Tuning a nanobody against a BrnT family toxin

The target is a bacterial toxin of the BrnT family, the toxic half of a toxin-antitoxin pair. Its binding site combines helices, loops and strands, with a hydrophobic patch bordered by charged residues.

Target sequence: MRYERDEDKRLANLEKHGLDLADADLVYEHQQKLTVPCKTTHEERWQDFAEVDGILAVLTCVYTRRNDTVRFISFRYASRKERKVYYGADR

Starting nanobody: QVQLQESGGGLVQPGGSLRLSCAASGSNFGIYVYGWYRQAPGKQRELVAAIYILGSTNYADSVKGRFTISRDNAKNTVYLQMNSLKPEDTAVYYCTAKSFLTGEEYWGQGTQVTVSS

The predicted pose of the binder on its target:
């Protein structure tokens, strides 16, 4: 599995969310993640949610997939509403 | 609630090195992005280095390759190793802690670094 990211987006994500897209694989590879499709774009996107050990918070990443390549778009803390969905989902 | 105490500043000759320490007291050390800012007389504060909660780092262009930020989670301490110091590095250096989860932001009192021949 290959991971990609745009450097300008990486820096913007650091400024806006305090998280590095280079670490978004911690959510993508999480064994107990919740995955949902993103419905509002012209390209197929996915959003994963996971509670990452040591952080004590639900983190979420948005990405696209092509072949065996994953391109991360964003990486942030889950909102309050998203946390409720995460903890309420059967996984 | 986080309290930050910087140490390790002082007078050093150009080309020399210093290591700043920032001892953090309080709970939840792991949810904060830690940073070092500096402010020279008559200038605005500028970000020098940041270390993010998952270990990634970011540096101002003016210090890349010379400064290294690190953290020791067991000691709740953040470090700034400053090598190849220049007179333009002279400033008060502030440790900061910011949580993007809670919006909290804390600042230390600052430590003076003076680089002079």
């Amino acid at each position: 599995m290959r991971y990609e990211r745009d450097e300008d987006k990486r820096l913007a994500n650091l400024e806006k969310h305090g998280l590095d897209l280079a670490d978004a694989d911690l959510v993508y590879e999480h064994q107990q993640k919740l995955t949902v499709p993103c419905k509002t774009t012209h390209e197929e996107r996915w959003q994963d949610f996971a509670e990452v050990d040591g952080i004590l918070a639900v983190l979420t990443c948005v990405y696209t997939r092509r072949n065996d390549t994953v391109r991360f778009i964003s990486f942030r803390y889950a909102s309050r509403k998203e946390r409720k969905v995460y903890y309420g989902a059967d996984r | 609630q986080v309290q930050l105490q910087e140490s390790g500043g002082g007078l050093v000759q150009p080309g020399g090195s210093l290591r700043l320490s920032c001892a953090a007291s309080g709970s939840n050390f792991g949810i904060y992005v830690y940073g070092w800012y500096r402010q020279a007389p008559g200038k605005q504060r500028e970000l020098v280095a940041a270390i993010y909660i998952l270990g990634s780092t970011n540096y101002a262009d003016s210090v890349k390759g010379r400064f290294t930020i690190s953290r020791d989670n067991a000691k709740n301490t953040v470090y700034l190793q400053m090598n190849s110091l220049k007179p333009e590095d002279t400033a008060v250096y502030y440790c900061t802690a910011k949580s993007f989860l809670t919006g909290e932001e804390y600042w230390g009192q600052g430590t003076q670094v003076t680089v002079s021949s």

Numbering runs sequentially along each chain, without antibody conventions. All structures and binding changes here are computed, not measured.

The binder's CDR2 loop sets Y52, I53 and L54 against the target's hydrophobic side chains, while its S56 hydrogen-bonds to target D20 and D23. From CDR3, F100 lies against target K16, H17 and G18, and L101 against target Y77. Each round makes substitutions in the binder's parent sequence, the best design so far.

1. Problem: Binder G30, in CDR1, has no steady contact, while L54 touches target D23, L26, I55 and F75. Does G30S+L54F improve binding? Solution: Yes, predicted binding rises sharply, and this becomes the parent sequence. S30 hydrogen-bonds to the backbone of target G54, and F54 adds target L19, V52 and L59, though binder I53 loses target I55. The ring probably fills the hydrophobic patch better, but either substitution could drive the gain.

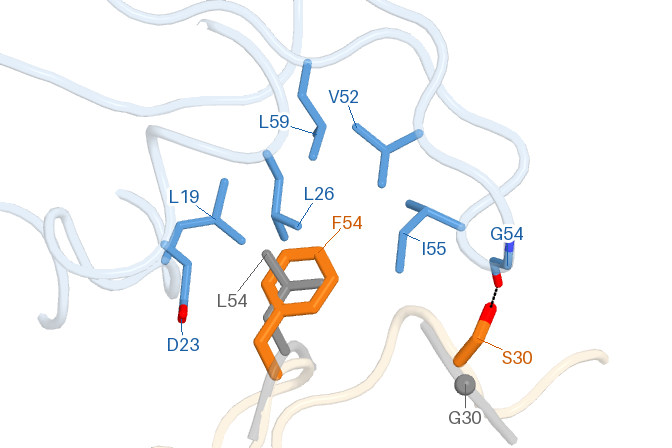
L54F and G30S near target L19, L26, V52, G54 and L59, with old side chains gray, new ones orange and target residues blue. The close-ups each come from a single predicted structure, whose polar contacts are dashed; only those that persist from model to model count as bonds in the text.

2. Problem: Binder I31 grazes target I55 and Y77, S56 bonds to target D20, and L101 touches target A57 and Y77. Would I31V+S56G+L101R make the complex more or less stable? Solution: Much less stable, in the prediction, with no reliable binding geometry. Glycine removes a hydrogen-bonding hydroxyl, and arginine brings charge to a nonpolar contact, so both are suspects.

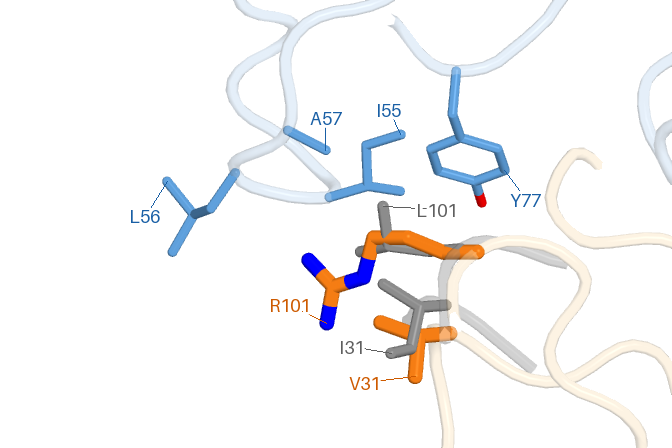
L101R and I31V near target I55, A57 and Y77.

3. Problem: Binder Y52 rests on target L14 and G18, F100 on target K16 through G18 and Y77, and L101 on target A57 and Y77. How would affinity compare with Y52R+F100Y+L101R? Solution: Predicted affinity is far lower, and the binder's placement is uncertain. Two flexible, charged arginines may be poor replacements for a ring and a leucine.

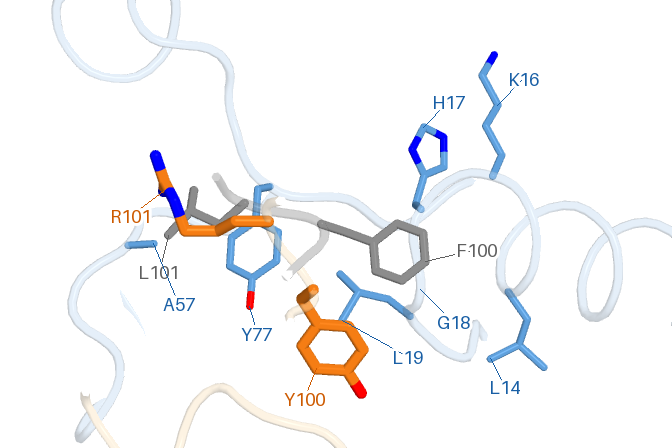
F100Y and L101R near target K16, H17, A57 and Y77.

4. Problem: Binder S56 bonds to target D20, and F100 covers target K16 through G18 and Y77. Should we expect S56N+F100Y to leave binding intact or change it? Solution: Expect a large change for the worse, with no dependable docking. Asparagine may miss the bond that serine makes, though this pair cannot separate the two effects.

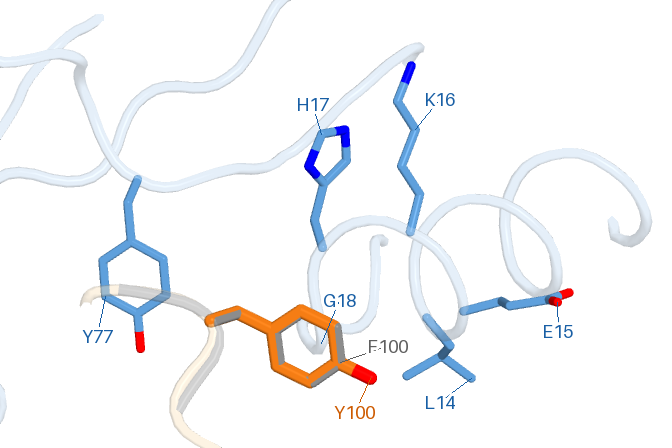
F100Y near target K16, H17, G18 and Y77.

5. Problem: Binder Y52 and F100 both touch target G18, with target L14 and H17 among their other partners. Does Y52G+F100H help binding? Solution: No, predicted binding is much worse and the orientation unresolved. Removing one ring and making the other smaller and more polar probably sacrifices packing.

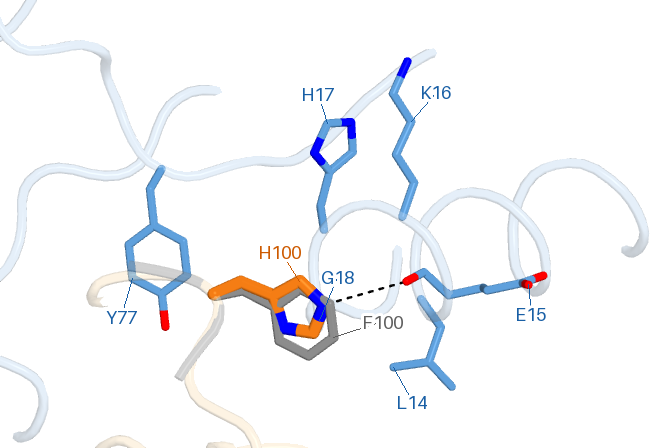
F100H near target H17, G18 and Y77.

6. Problem: Binder V33 brushes target G18, S56 bonds to target D20, and F100 lies along target K16 through G18. Would V33M+S56G+F100V stabilize or destabilize the complex? Solution: The modelled complex is far less stable and has no trustworthy arrangement. Losing a hydroxyl and a broad ring could explain that, and methionine might crowd its neighbors.

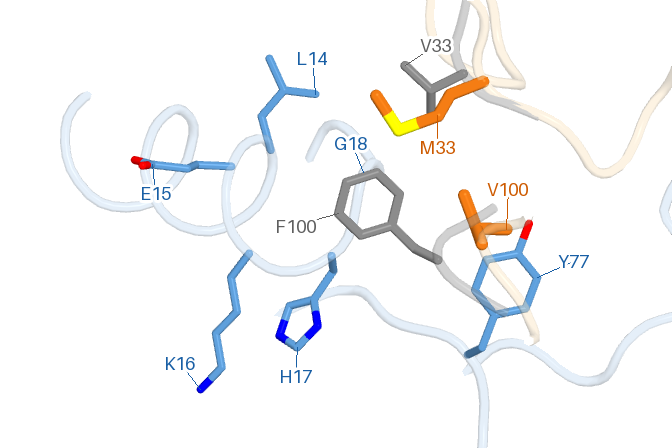
F100V and V33M near target H17, G18 and Y77.

7. Problem: Binder I31 grazes target I55 and Y77, I53 touches target L19, and F54 fills the hydrophobic patch. How would an I31V+I53M+F54I version compare? Solution: Its computed affinity is much lower, and its position is unclear. All three residues stay hydrophobic, which suggests that shape matters too.

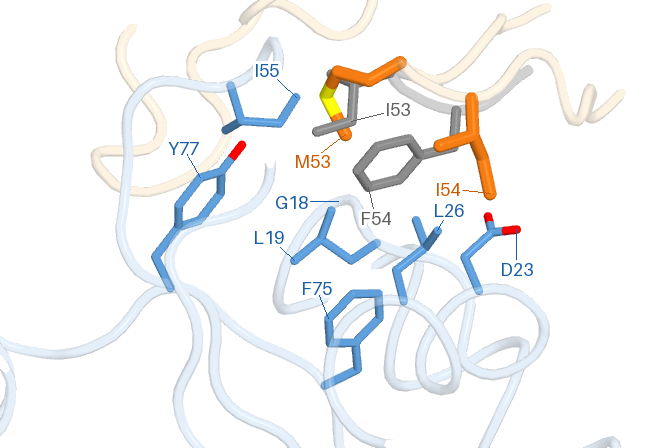
F54I and I53M overlaid on the parent pose, near target L19, L26, I55 and F75.

8. Problem: Binder N28 makes no lasting contact, S56 bonds to target D20, and F100 covers target K16 through G18 and Y77. Will N28D+S56T+F100Y change binding? Solution: Yes, for the better in the prediction, giving a new parent sequence. D28 touches target L56, and Y100 keeps phenylalanine's partners. T56 retains the bond to target D20 and reaches target L14, plausibly through its extra methyl group. Tyrosine's acceptability here casts suspicion on S56N in round 4.

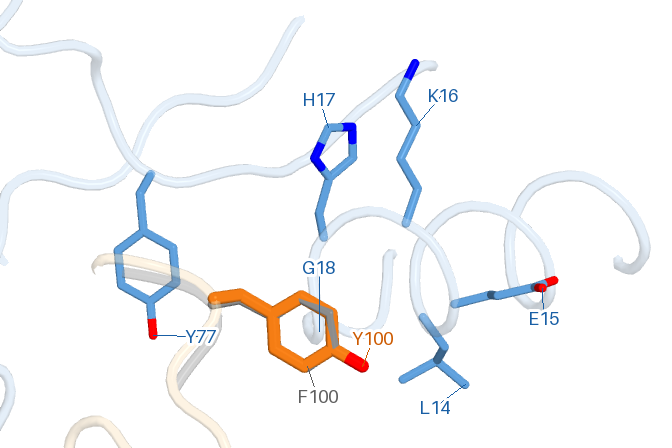
F100Y beside target K16, H17, G18 and Y77.

9. Problem: Binder Y52 touches target L14 and G18, F54 occupies the hydrophobic patch, and L101 touches target Y77. Does Y52R+F54Y+L101I strengthen binding? Solution: No, predicted binding falls steeply, with no convincing bound structure. A charge and a hydroxyl both arrive at largely nonpolar contacts, where shedding their water may be costly.

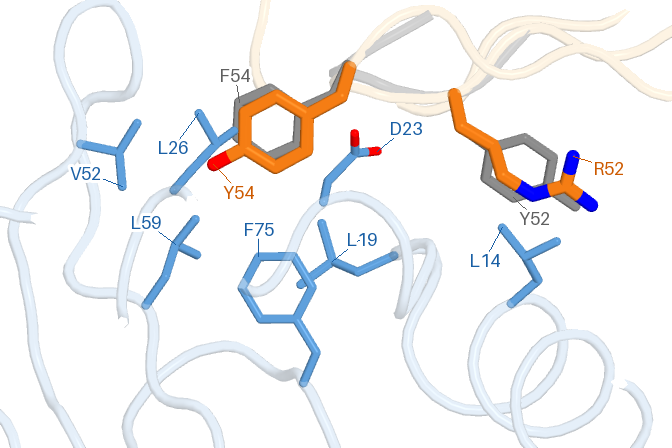
F54Y and Y52R overlaid on the parent pose, near target L14, L19, L26 and F75.

10. Problem: Binder T56 touches target L14 and bonds to target D20, while L101 meets target Y77. Would the complex be more or less stable with T56R+L101F? Solution: Far less stable as modelled, and the docking is doubtful. Arginine could in principle pair with aspartate, but it may be too long for a spot that suits serine and threonine.

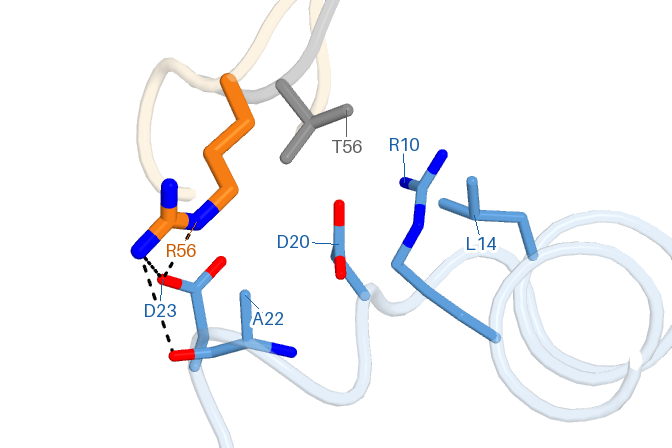
T56R near target R10, L14, D20 and D23.

11. Problem: Binder F54 fills the hydrophobic patch, S99 has no steady partner, and Y100 spans target K16 through G18 and Y77. What would F54L+S99N+Y100Q do to affinity? Solution: Predicted affinity drops far below the parent's. L54 loses target L26, V52 and L59, Q100 loses target K16 and Y77, and N99 finds no partner. Binder I31 gains packing on target Y77 and I53 a backbone hydrogen bond with target G18, apparently too little to replace two rings.

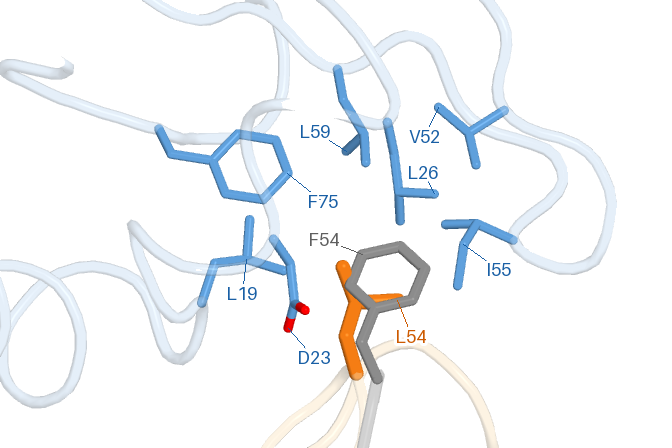
F54L near target L19, L26, V52, L59 and F75.

12. Problem: Binder D28 touches target L56, I31 grazes target I55 and Y77, and Y52 rests on target L14 and G18. Should D28L+I31P+Y52F preserve binding or alter it? Solution: It is expected to weaken binding greatly, and no clear placement emerges. Proline may distort CDR1, although nothing isolates its effect.

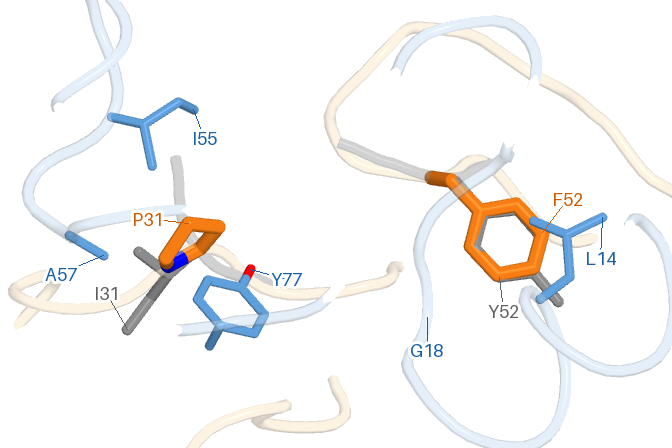
Y52F and I31P overlaid on the parent pose, near target L14, G18, I55 and Y77.

13. Problem: Binder Y52 meets target L14 and G18, and L101 meets target Y77. Does Y52F+L101F improve binding? Solution: No, predicted binding is worse. F52 keeps the same partners and F101 adds target A57, so the contacts do not explain the loss. Since this variant still docks, T56R and the CDR1 substitutions become the likelier disruptors in rounds 10 and 12.

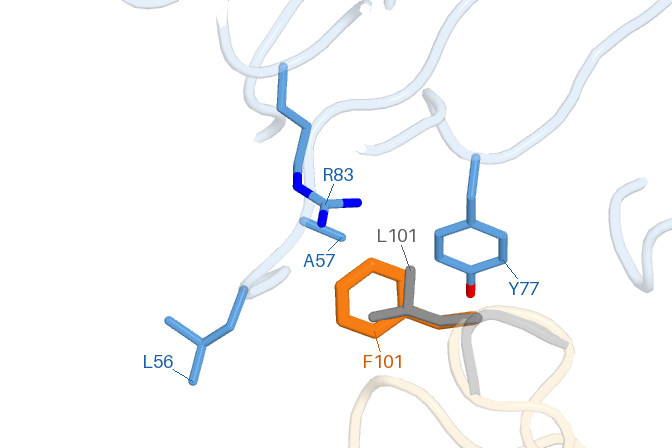
L101F near target A57 and Y77.

14. Problem: Binder I31 only brushes target I55 and Y77, while Y34 and S99 make no steady contact. Would I31T+Y34F+S99D make the complex more or less stable? Solution: More stable by prediction, so it becomes the parent sequence. T31 sits against target Y77, while F34 and D99 remain without steady partners. Binder S30 now touches target I55 and bonds to the backbone of target L56, and binder L101 regains target A57. The smaller threonine may let CDR1 settle closer, though the other substitutions could contribute indirectly.

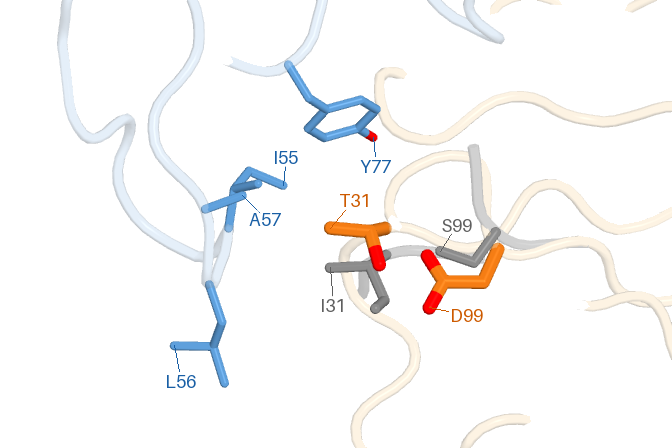
I31T and S99D near target I55, L56, A57 and Y77.

15. Problem: Binder T31 and Y100 share target Y77, Y100 also covers target K16 through G18, and F54 fills the hydrophobic patch. How would T31S+F54L+Y100R compare in affinity? Solution: Far lower in the calculation, with the binding mode unsettled. The same two rings are lost as in round 11, and arginine may also be repelled by target K16.

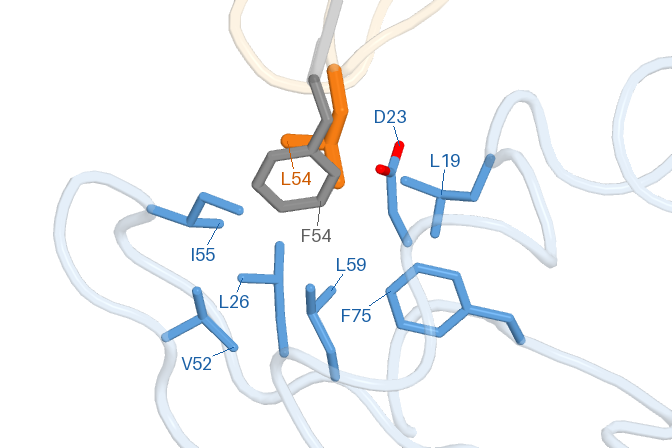
F54L beside target L19, L26, V52 and F75.

16. Problem: Binder S30 bonds to the backbone of target L56, F54 occupies the hydrophobic patch, and L101 touches target A57 and Y77. Will S30V+F54W+L101Y leave binding intact? Solution: No, predicted binding is far worse, and the binder shifts position. V30 and W54 lack steady contacts, and Y101 only grazes target R83. Binder D28 and T56 lose their packing on target L56 and D20, respectively. Valine cannot make serine's side-chain bond, and tryptophan may be too bulky for the patch.

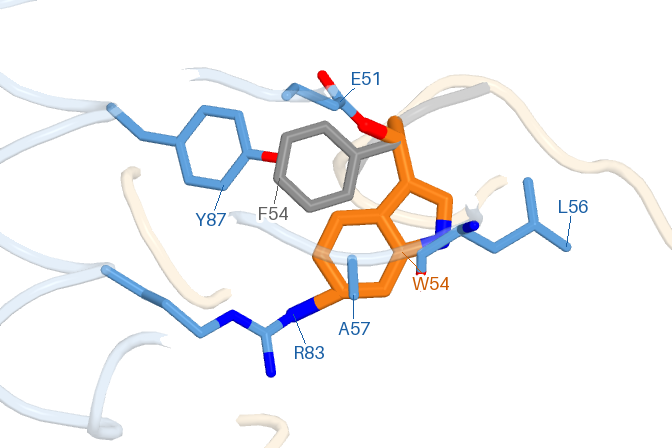
F54W with the parent overlaid on the variant's pose, showing target E51, L56, A57, R83 and Y87.

17. Problem: Binder I53 touches target L19, F54 fills the neighboring patch, and L101 meets target A57 and Y77. Does I53L+F54S+L101Q tighten binding? Solution: No, computed binding weakens dramatically, leaving no credible docked position. Serine and glutamine probably cover these hydrophobic surfaces poorly.

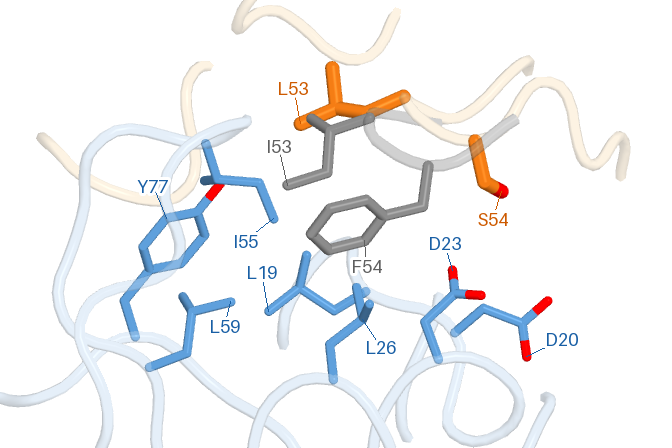
F54S and I53L near target L19, L26, I55 and L59.

18. Problem: Binder D28 rests on target L56, and T31 on target Y77. Would D28M+T31W raise or lower the complex's stability? Solution: Predicted stability is much lower. W31 spreads across target I55, L56, A57 and Y77, but M28 only skims target L56, and binder S30 loses both its packing and its hydrogen bond. The large ring may wedge CDR1 away from the target.

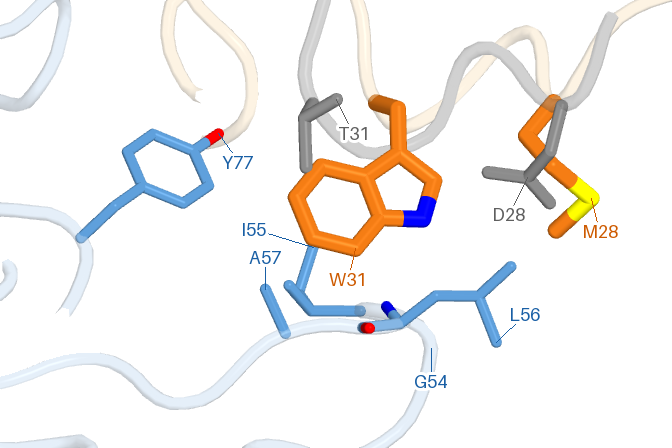
T31W and D28M near target I55, L56, A57 and Y77.

19. Problem: Binder D28 touches target L56, and F54 fills the hydrophobic patch. How would affinity compare with D28Y+F54Y? Solution: Predicted affinity is far lower. Y28 only grazes target L56, and Y54 loses target V52, I55, L59 and F75, perhaps because its hydroxyl resists burial. Binder S30 loses its hydrogen bond and T31 trades target Y77 for I55. A new bond from binder Y100 to the backbone of target E15 apparently cannot compensate.

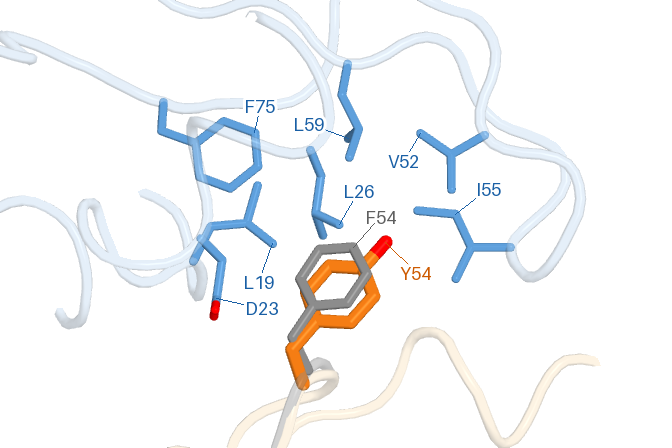
F54Y near target L19, L26, V52, L59 and F75.

The best design comes from round 14 and carries N28D+G30S+I31T+Y34F+L54F+S56T+S99D+F100Y. Its interface is confidently modelled, and its predicted binding far exceeds the starting nanobody's.

Final sequence: QVQLQESGGGLVQPGGSLRLSCAASGSDFSTYVFGWYRQAPGKQRELVAAIYIFGTTNYADSVKGRFTISRDNAKNTVYLQMNSLKPEDTAVYYCTAKDYLTGEEYWGQGTQVTVSS

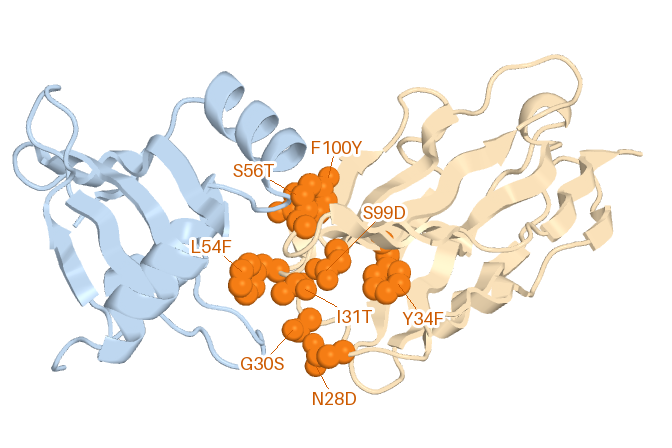
The final complex, with the target pale blue, the binder pale orange and side chains that differ from the start as orange spheres.

What does this target want? Substitutions always came in groups, so individual preferences are inferences. The predictions favor phenylalanine at binder position 54, against target L19, L26, V52, I55, L59 and F75, with binder Y52 and I53 alongside. They favor a small hydroxyl side chain at binder 56 for target D20, tyrosine or phenylalanine at binder 100 along target K16 through G18, and leucine at binder 101 against target A57 and Y77. In CDR1, the compact D28, S30 and T31 suit the target's I55 and L56 loop and nearby Y77.

The predictions disfavor smaller, bulkier or more polar replacements for binder F54, arginine at the main contacts, and CDR1 bulk that costs the hydrogen bond from binder S30 to the target's backbone.